The target is the 50S ribosomal protein L7ae from an unclassified Sulfurihydrogenibium, or possibly one domain of it. The binder is an antibody Fv whose heavy chain (HC) and light chain (LC) are each numbered sequentially.

Target sequence: MDLEAEKKVVSLLQFAYKSGKLRFGYENLHKLKGRYFLILAKDLSGNTKKNILKLNKFEIYFFKNKQELGKIFGKNNVGVIAVLEDNLGREIKRFLKG

Starting design: VH: EVKLEESGGGLVQPGGSMKLSCAASGFTFSDYSMDWVRQSPEKGLEWVAEIKDKTFGYAIHYAESVKGRFTVSRDDSKSSVYLQMNSLRAEDTGIYYCSGAYYEYWGQGTLVTVSA VL: QVVLTQSPGIMSASPGEKVTITCSASSSVNAMYWFQQKPGTSPKLWIYSTSILESGVPARFRGSGSGTSYSLTISRMEAEDAATYYCQQNSLDSATFGGGTKLEIK

The two are predicted to dock like this:
Amino acid sequence: MDLEAEKKVVSLLQFAYKSGKLRFGYENLHKLKGRYFLILAKDLSGNTKKNILKLNKFEIYFFKNKQELGKIFGKNNVGVIAVLEDNLGREIKRFLKG
Amino acid sequence: EVKLEESGGGLVQPGGSMKLSCAASGFTFSDYSMDWVRQSPEKGLEWVAEIKDKTFGYAIHYAESVKGRFTVSRDDSKSSVYLQMNSLRAEDTGIYYCSGAYYEYWGQGTLVTVSA
Amino acid sequence: QVVLTQSPGIMSASPGEKVTITCSASSSVNAMYWFQQKPGTSPKLWIYSTSILESGVPARFRGSGSGTSYSLTISRMEAEDAATYYCQQNSLDSATFGGGTKLEIK
């Protein structure tokens, strides 16, 4: 992923956050209503990553580390982001694909 | 060494009841959801029920074919999951497996035969 | 409820042949499990999250697909790969299995 695509993903994620289109944390994945895909931090622990992937419920994209993701949203570490797959979410996914 | 061991299967008449047990060891049972899956020559593999761990509020889901007749439960202090089966039908005949940690672990299965 | 249709139901392959088993979903799903089962044994998780091989699964196996079309591919058939393969989805709160594909060695 080039630097320009990375900047667009960050900007779109910030907009999605302000619009209430994101959910955070592994513990909230079972509560999701609607169609979501996941963004996982690249430094997510091996066990947490394995457990999420073994849920077998989501398309998965890896982006940045936990500290970097947290900074995007004014939070501490962020490991797991569920993104609502509306028009904005599909645009985010398009840039994550490259 | 992870082990899952099902028990409680056998012969039962249509309309009868039976309770299956699955004892787990070798992993942190309370951290993982547990599933019941059955298998028959006629239908192949068929998912029956899921009970999630505490992180997911012990949420329970059933296949439509067993809803209202079967009850799944778990006891984390005994590392065990159970399947209470009521109003049994011939179509419930099969090998019943318990499976854990998102299908990473499987028991050997216990045979349930529903026959007049 | 999502119906999974596997094709073929039964097939044979010689050692070294490429094998492709397909799994078609009646509506779009997000990911696919694959299981291997040999006679007299429990199913084994083989592939999860569409394309990730379970620990101990040979690298000659590959999973792929999206939406309604998924496949398991063996790049070079080995005798030990003879088994029945099942796909399974749980994108909704009701999991379903495919009918299975019995893979035999010639």

The site on the target spans a helical stretch from Lys49 to Leu55 and the loop from Asn56 to Glu59, along with Tyr26, His30, Arg35, Ile60 and Phe62. Nothing here is measured: every structure and outcome is computed. Each candidate is built on the working design, the best so far, and compared with it.

## Candidate 1: HC 32 and LC 48

Do HC Tyr32→Gly and LC Tyr48→Asp leave binding better or worse?

Prediction: Far worse. LC Tyr48, a framework residue, rests against target Leu53 and Lys54, while HC Tyr32 in CDR-H1 only grazes target Asn51. Without the two rings, no reliable pose emerges. Lost packing is a plausible cause, though the pair cannot tell us which ring matters.

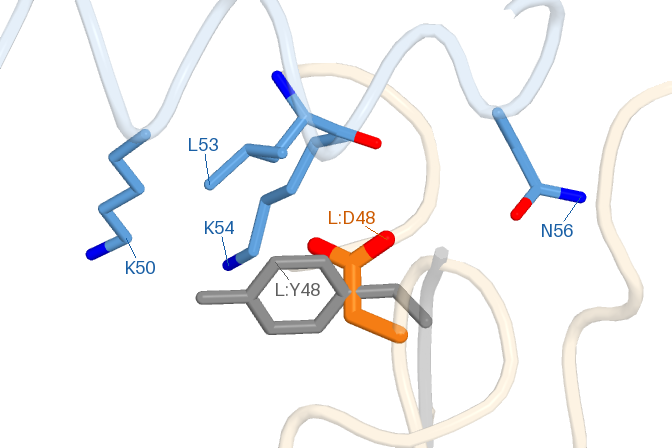
LC Tyr48→Asp is laid onto the earlier pose near target Leu53 and Lys54, with the old side chain gray, the new one orange and target residues blue. Dashes in these pictures mark polar contacts in a single prediction; the text goes by what most predictions agree on, which may be fewer bonds.

## Candidate 2: HC 56

Does HC Phe56→Ser make this a weaker binder?

Prediction: Yes, much weaker. This CDR-H2 phenylalanine lies against target Tyr26, Glu27 and His30. With serine the complex cannot be modelled with confidence, perhaps because so short a side chain cannot reach that patch.

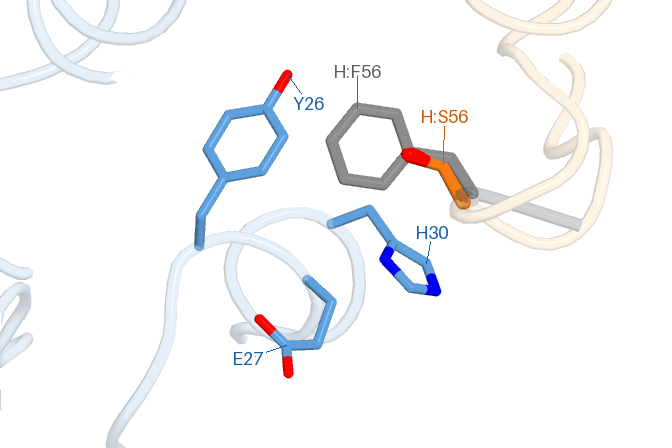
HC Phe56→Ser is shown with target Tyr26, Glu27 and His30.

## Candidate 3: LC 92

Does LC Leu92→Gly damage binding?

Prediction: It doesn't; binding improves. This CDR-L3 position hydrogen-bonds to target Lys57 through its backbone, so the bond survives removal of the side chain. Nearby, LC Asn90 gains a hydrogen bond to target Asn56, suggesting that glycine's flexibility lets the loop settle more closely. Gly92 joins the working design.

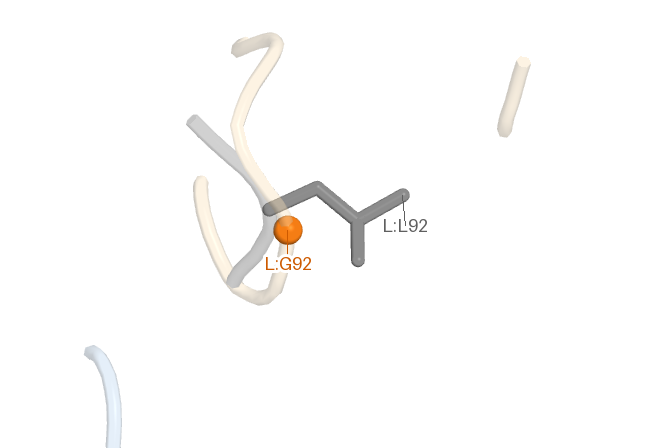
LC Leu92→Gly is shown with no target residue close enough to be drawn.

## Candidate 4: LC 49 and 52

Which way do LC Ser49→Ile and LC Ile52→Tyr shift affinity?

Prediction: Sharply downward. In CDR-L2, Ser49 sits against target Leu53 and makes a backbone hydrogen bond to target Asn56, whereas Ile52 hardly reaches Leu53. The variant has no dependable pose. A branched side chain may crowd position 49, but that replacement is not tested alone.

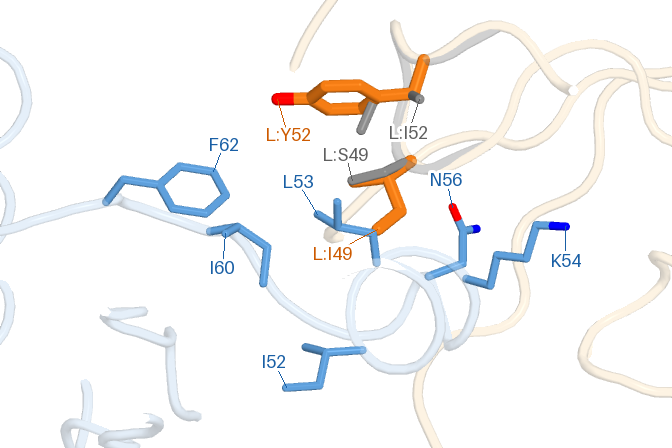
LC Ser49→Ile and Ile52→Tyr are laid onto the earlier pose near target Leu53, Lys54 and Asn56.

## Candidate 5: HC 102 and LC 30

Do HC Tyr102→Asn and LC Asn30→Arg improve, impair or maintain binding?

Prediction: They likely impair it. In CDR-H3, the new asparagine still touches target Lys54 and Leu55, as tyrosine does. In CDR-L1, arginine gives up Asn30's hydrogen bond to the target Lys57 backbone and its contact with Phe58. It forms salt bridges with target Glu59 and Glu85 but also approaches the positive Arg35 and Lys93, while LC Asn90 gains contact with Lys57. Repulsion may offset the gains, although either replacement could be responsible.

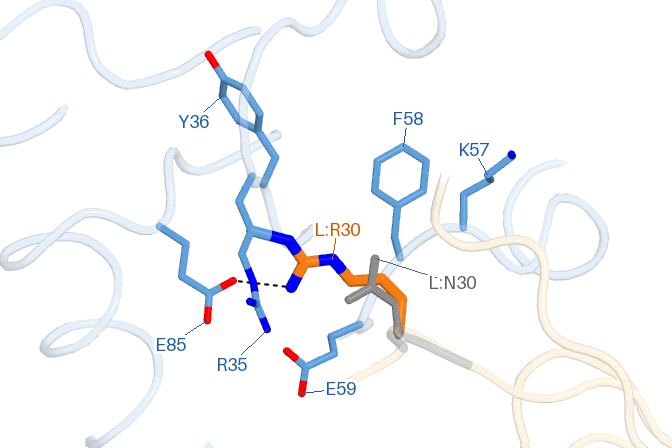
LC Asn30→Arg is shown with target Arg35, Lys57, Phe58, Glu59 and Glu85.

## Candidate 6: LC 33 and 49

Consider LC Tyr33→Asn with LC Ser49→Tyr. Do they raise, lower or preserve binding?

Prediction: They lower it greatly. Tyr33 in CDR-L1 hydrogen-bonds to the backbone of target Lys54 and leans on Asn56, the residue that Ser49's backbone also holds. The variant cannot be placed reliably. Asparagine may be too short and tyrosine too bulky for their new positions, but their effects cannot be separated.

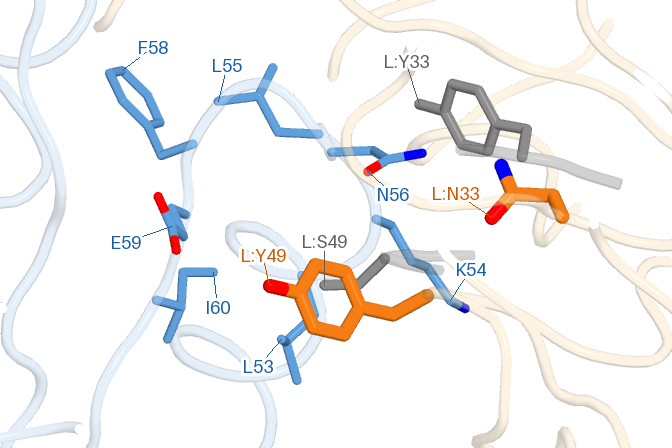
LC Tyr33→Asn and Ser49→Tyr are shown with target Leu53, Lys54, Leu55 and Asn56.

## Candidate 7: LC 32

Is binding better or worse with LC Met32→Ile?

Prediction: Worse. Either side chain at this CDR-L1 position only brushes target Asn56, and neighbouring LC Ala31 even gains a backbone hydrogen bond to it. The contacts do not explain the decline.

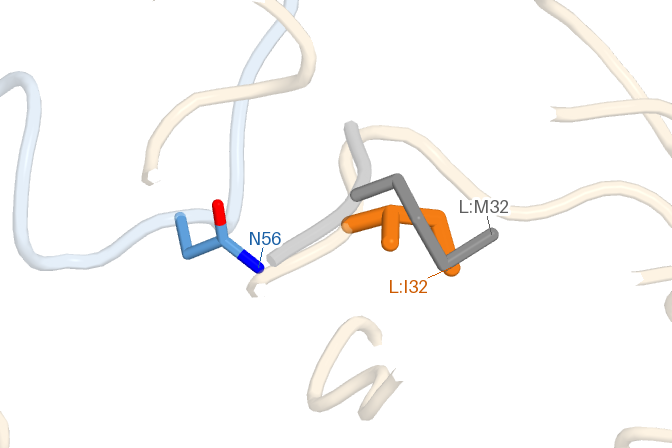
LC Met32→Ile is shown with target Asn56.

## Candidate 8: HC 56

Might HC Phe56→Lys weaken the binder?

Prediction: No, it strengthens it. In the working design, phenylalanine touches target Tyr26, His30 and Leu55. Lysine keeps only His30, while LC Asn90 gains contact with target Lys57. Unlike serine, lysine offers a long chain to lay against histidine, although the contacts leave its advantage over phenylalanine unclear. HC Lys56 is carried forward.

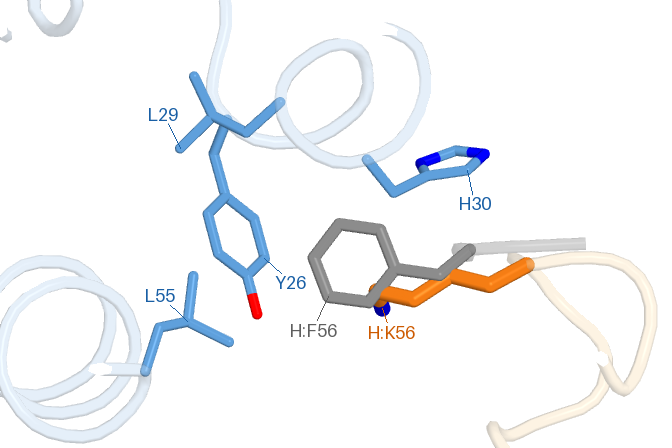
HC Phe56→Lys is shown with target Tyr26, Leu29, His30 and Leu55.

## Candidate 9: LC 48

Does LC Tyr48→Gln harm binding?

Prediction: It does, severely. No trustworthy pose remains, and this time the replacement stands alone. Tyrosine's ring presumably covers target Leu53 and the hydrocarbon stem of Lys54 in a way that polar glutamine cannot. The same reasoning fits the aspartate in candidate 1.

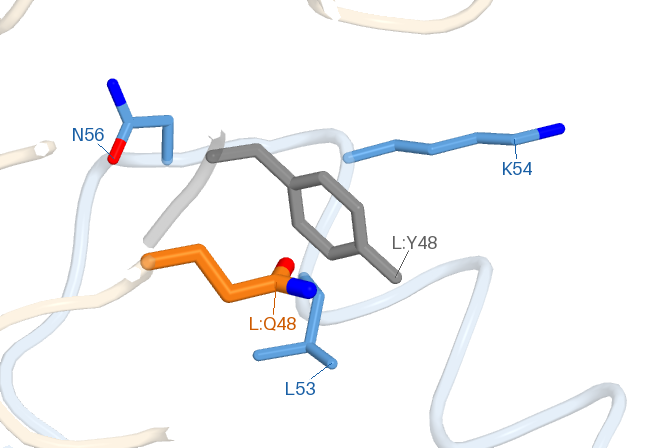
LC Tyr48→Gln is shown with target Leu53, Lys54 and Asn56.

## Candidate 10: LC 91

In which direction does LC Ser91→Asp move affinity?

Prediction: Steeply downward. This CDR-L3 serine just skims target Lys57. Aspartate skims Asn56 and Lys57 without forming a salt bridge, and LC Asn90 loses its hydrogen bond to Asn56. A larger, charged side chain may unsettle the loop, so a nearby lysine does not guarantee that an acid helps.

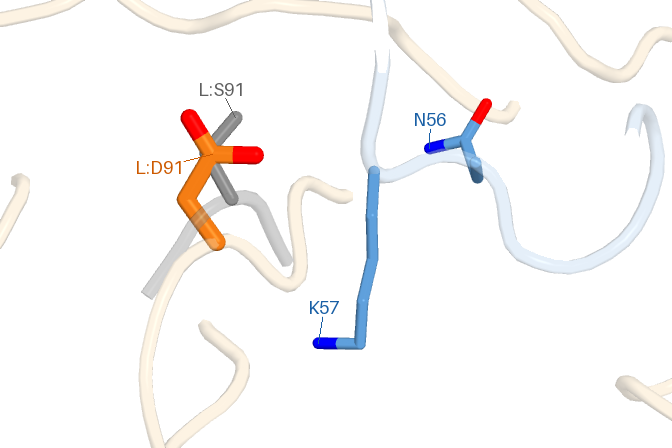
LC Ser91→Asp is shown with target Asn56 and Lys57.

## Candidate 11: HC 104 and LC 52

Will HC Glu104→Thr with LC Ile52→Tyr improve, impair or maintain binding?

Prediction: They likely improve it. In CDR-H3, glutamate's salt bridges to target Lys50 and Lys54 give way to a threonine hydrogen bond to Lys54. LC Ile52 has no lasting target contact by now, whereas tyrosine reaches Leu53.

Exposed salt bridges often contribute little, and covering a leucine can help, but neither replacement can take the credit alone. Tyr52 is tolerated here, which points suspicion at Ile49 in candidate 4. Both replacements enter the working design.

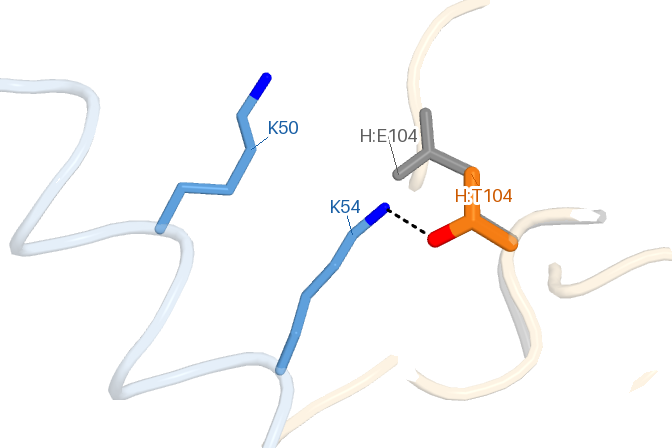
HC Glu104→Thr is shown with target Lys50 and Lys54.

## Candidate 12: HC 56

Take HC Lys56→Leu. Does it raise, lower or preserve binding?

Prediction: It lowers it. Both side chains lie against target His30, so the contacts offer no explanation. Since lysine also outperforms phenylalanine, greater hydrophobicity does not appear to be what this position needs.

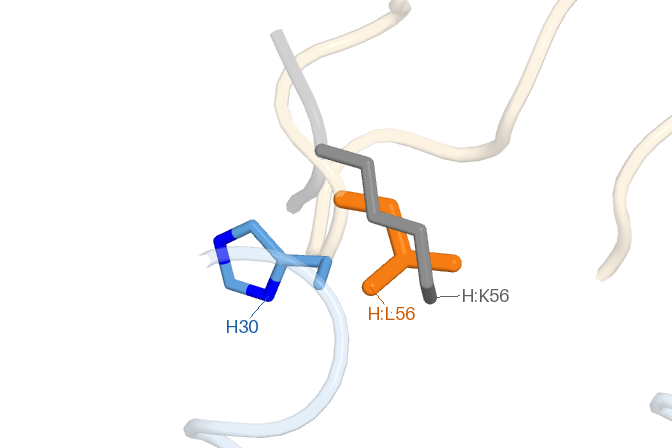
HC Lys56→Leu is shown with target His30.

## Candidate 13: HC 104

Does HC Thr104→Leu leave binding better or worse?

Prediction: Much worse. Leucine's side chain cannot make threonine's hydrogen bond to target Lys54, and the pose becomes uncertain. Both glutamate and threonine offer that lysine an oxygen, suggesting that it needs a polar partner here.

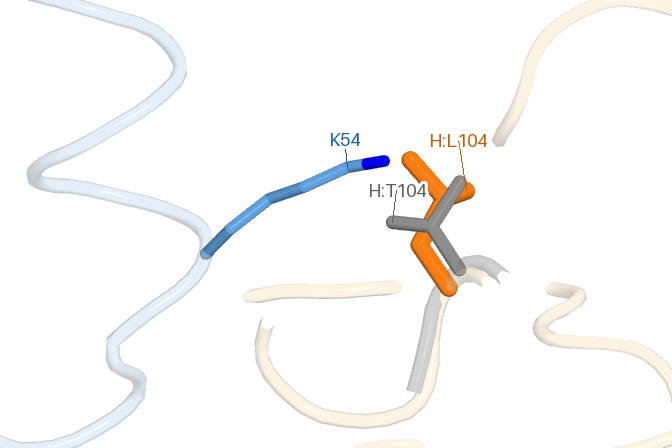
HC Thr104→Leu is laid onto the earlier pose beside target Lys54.

## Candidate 14: LC 52 and 91

Do LC Tyr52→Arg and LC Ser91→Arg make for a weaker binder?

Prediction: Yes, far weaker. Tyr52 covers target Leu53 and Ser91 lies at the edge of Lys57, but with two arginines no convincing pose appears. Added positive charge may suit this lysine-rich surface poorly, though the pair does not show how the cost is shared.

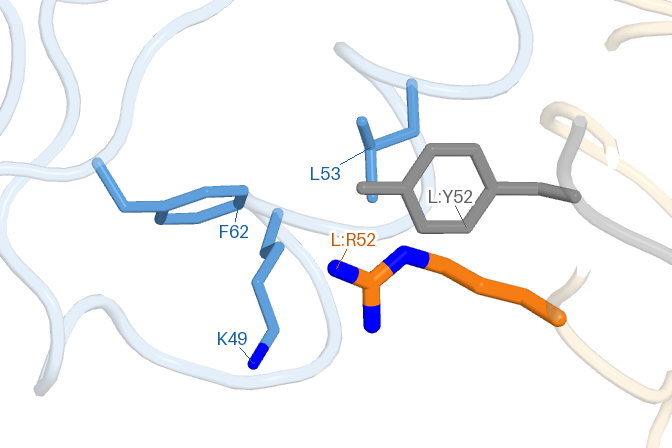
LC Tyr52→Arg is shown with target Lys49, Leu53 and Phe62.

## Candidate 15: LC 52

Does LC Tyr52→Arg alone damage binding?

Prediction: It does, badly. The pose shifts, and arginine leaves target Leu53 to hydrogen-bond with Ser11 and rest against Leu12 and Phe15. LC Tyr48 loses Leu53 too, and LC Asn90 loses its hydrogen bonds to target Asn56 and the Leu55 backbone. The new contacts apparently cannot repay these losses, and this replacement could suffice to explain candidate 14.

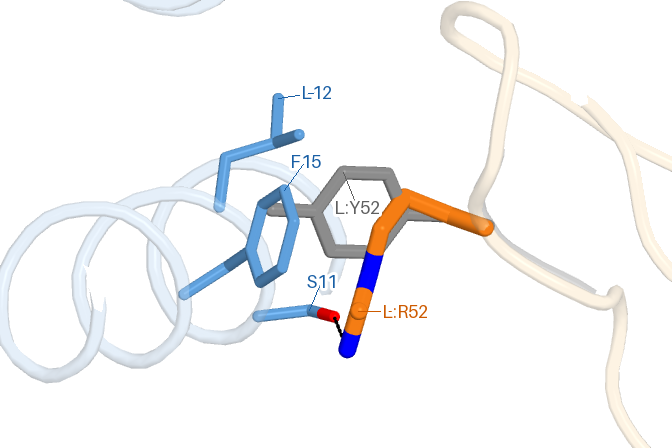
LC Tyr52→Arg is shown with target Ser11, Leu12 and Phe15, the old binder laid onto the new pose.

## What the target wants

The best design is candidate 11, which carries HC Phe56→Lys, HC Glu104→Thr, LC Ile52→Tyr and LC Leu92→Gly. It is predicted to bind far better than the starting design, with a confidently modelled interface.

Final design: VH: EVKLEESGGGLVQPGGSMKLSCAASGFTFSDYSMDWVRQSPEKGLEWVAEIKDKTKGYAIHYAESVKGRFTVSRDDSKSSVYLQMNSLRAEDTGIYYCSGAYYTYWGQGTLVTVSA VL: QVVLTQSPGIMSASPGEKVTITCSASSSVNAMYWFQQKPGTSPKLWIYSTSYLESGVPARFRGSGSGTSYSLTISRMEAEDAATYYCQQNSGDSATFGGGTKLEIK

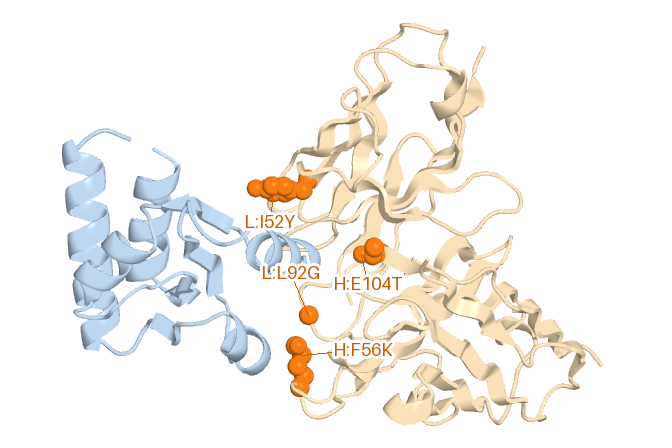
The final complex is shown with the target pale blue, the binder pale orange and the side chains that differ from the start as orange spheres.

The predictions favor a binder centred on target Leu53 through Lys57. Leu53 suits aromatic cover from LC Tyr48 and Tyr52, with a small LC Ser49 alongside. Lys54 takes polar partners in HC Thr104 and LC Glu54, while LC Tyr33 bonds to its backbone and HC Tyr102 lies against it and Leu55.

Along the target's loop, the models favor neutral hydrogen-bonding residues at LC Asn30 and Asn90, with Ser91 kept small and glycine at 92. They also prefer to retain LC Met32. Against target His30, lysine is the best of the side chains tried at HC 56.

The predictions argue against replacing the LC Tyr48 ring with a smaller polar group, and against arginine at LC 52, aspartate at LC 91, leucine at HC 104, and serine or leucine at HC 56. Bulk at LC 49 and arginine at LC 30 or 91 also look unfavorable, though that evidence comes only from paired replacements.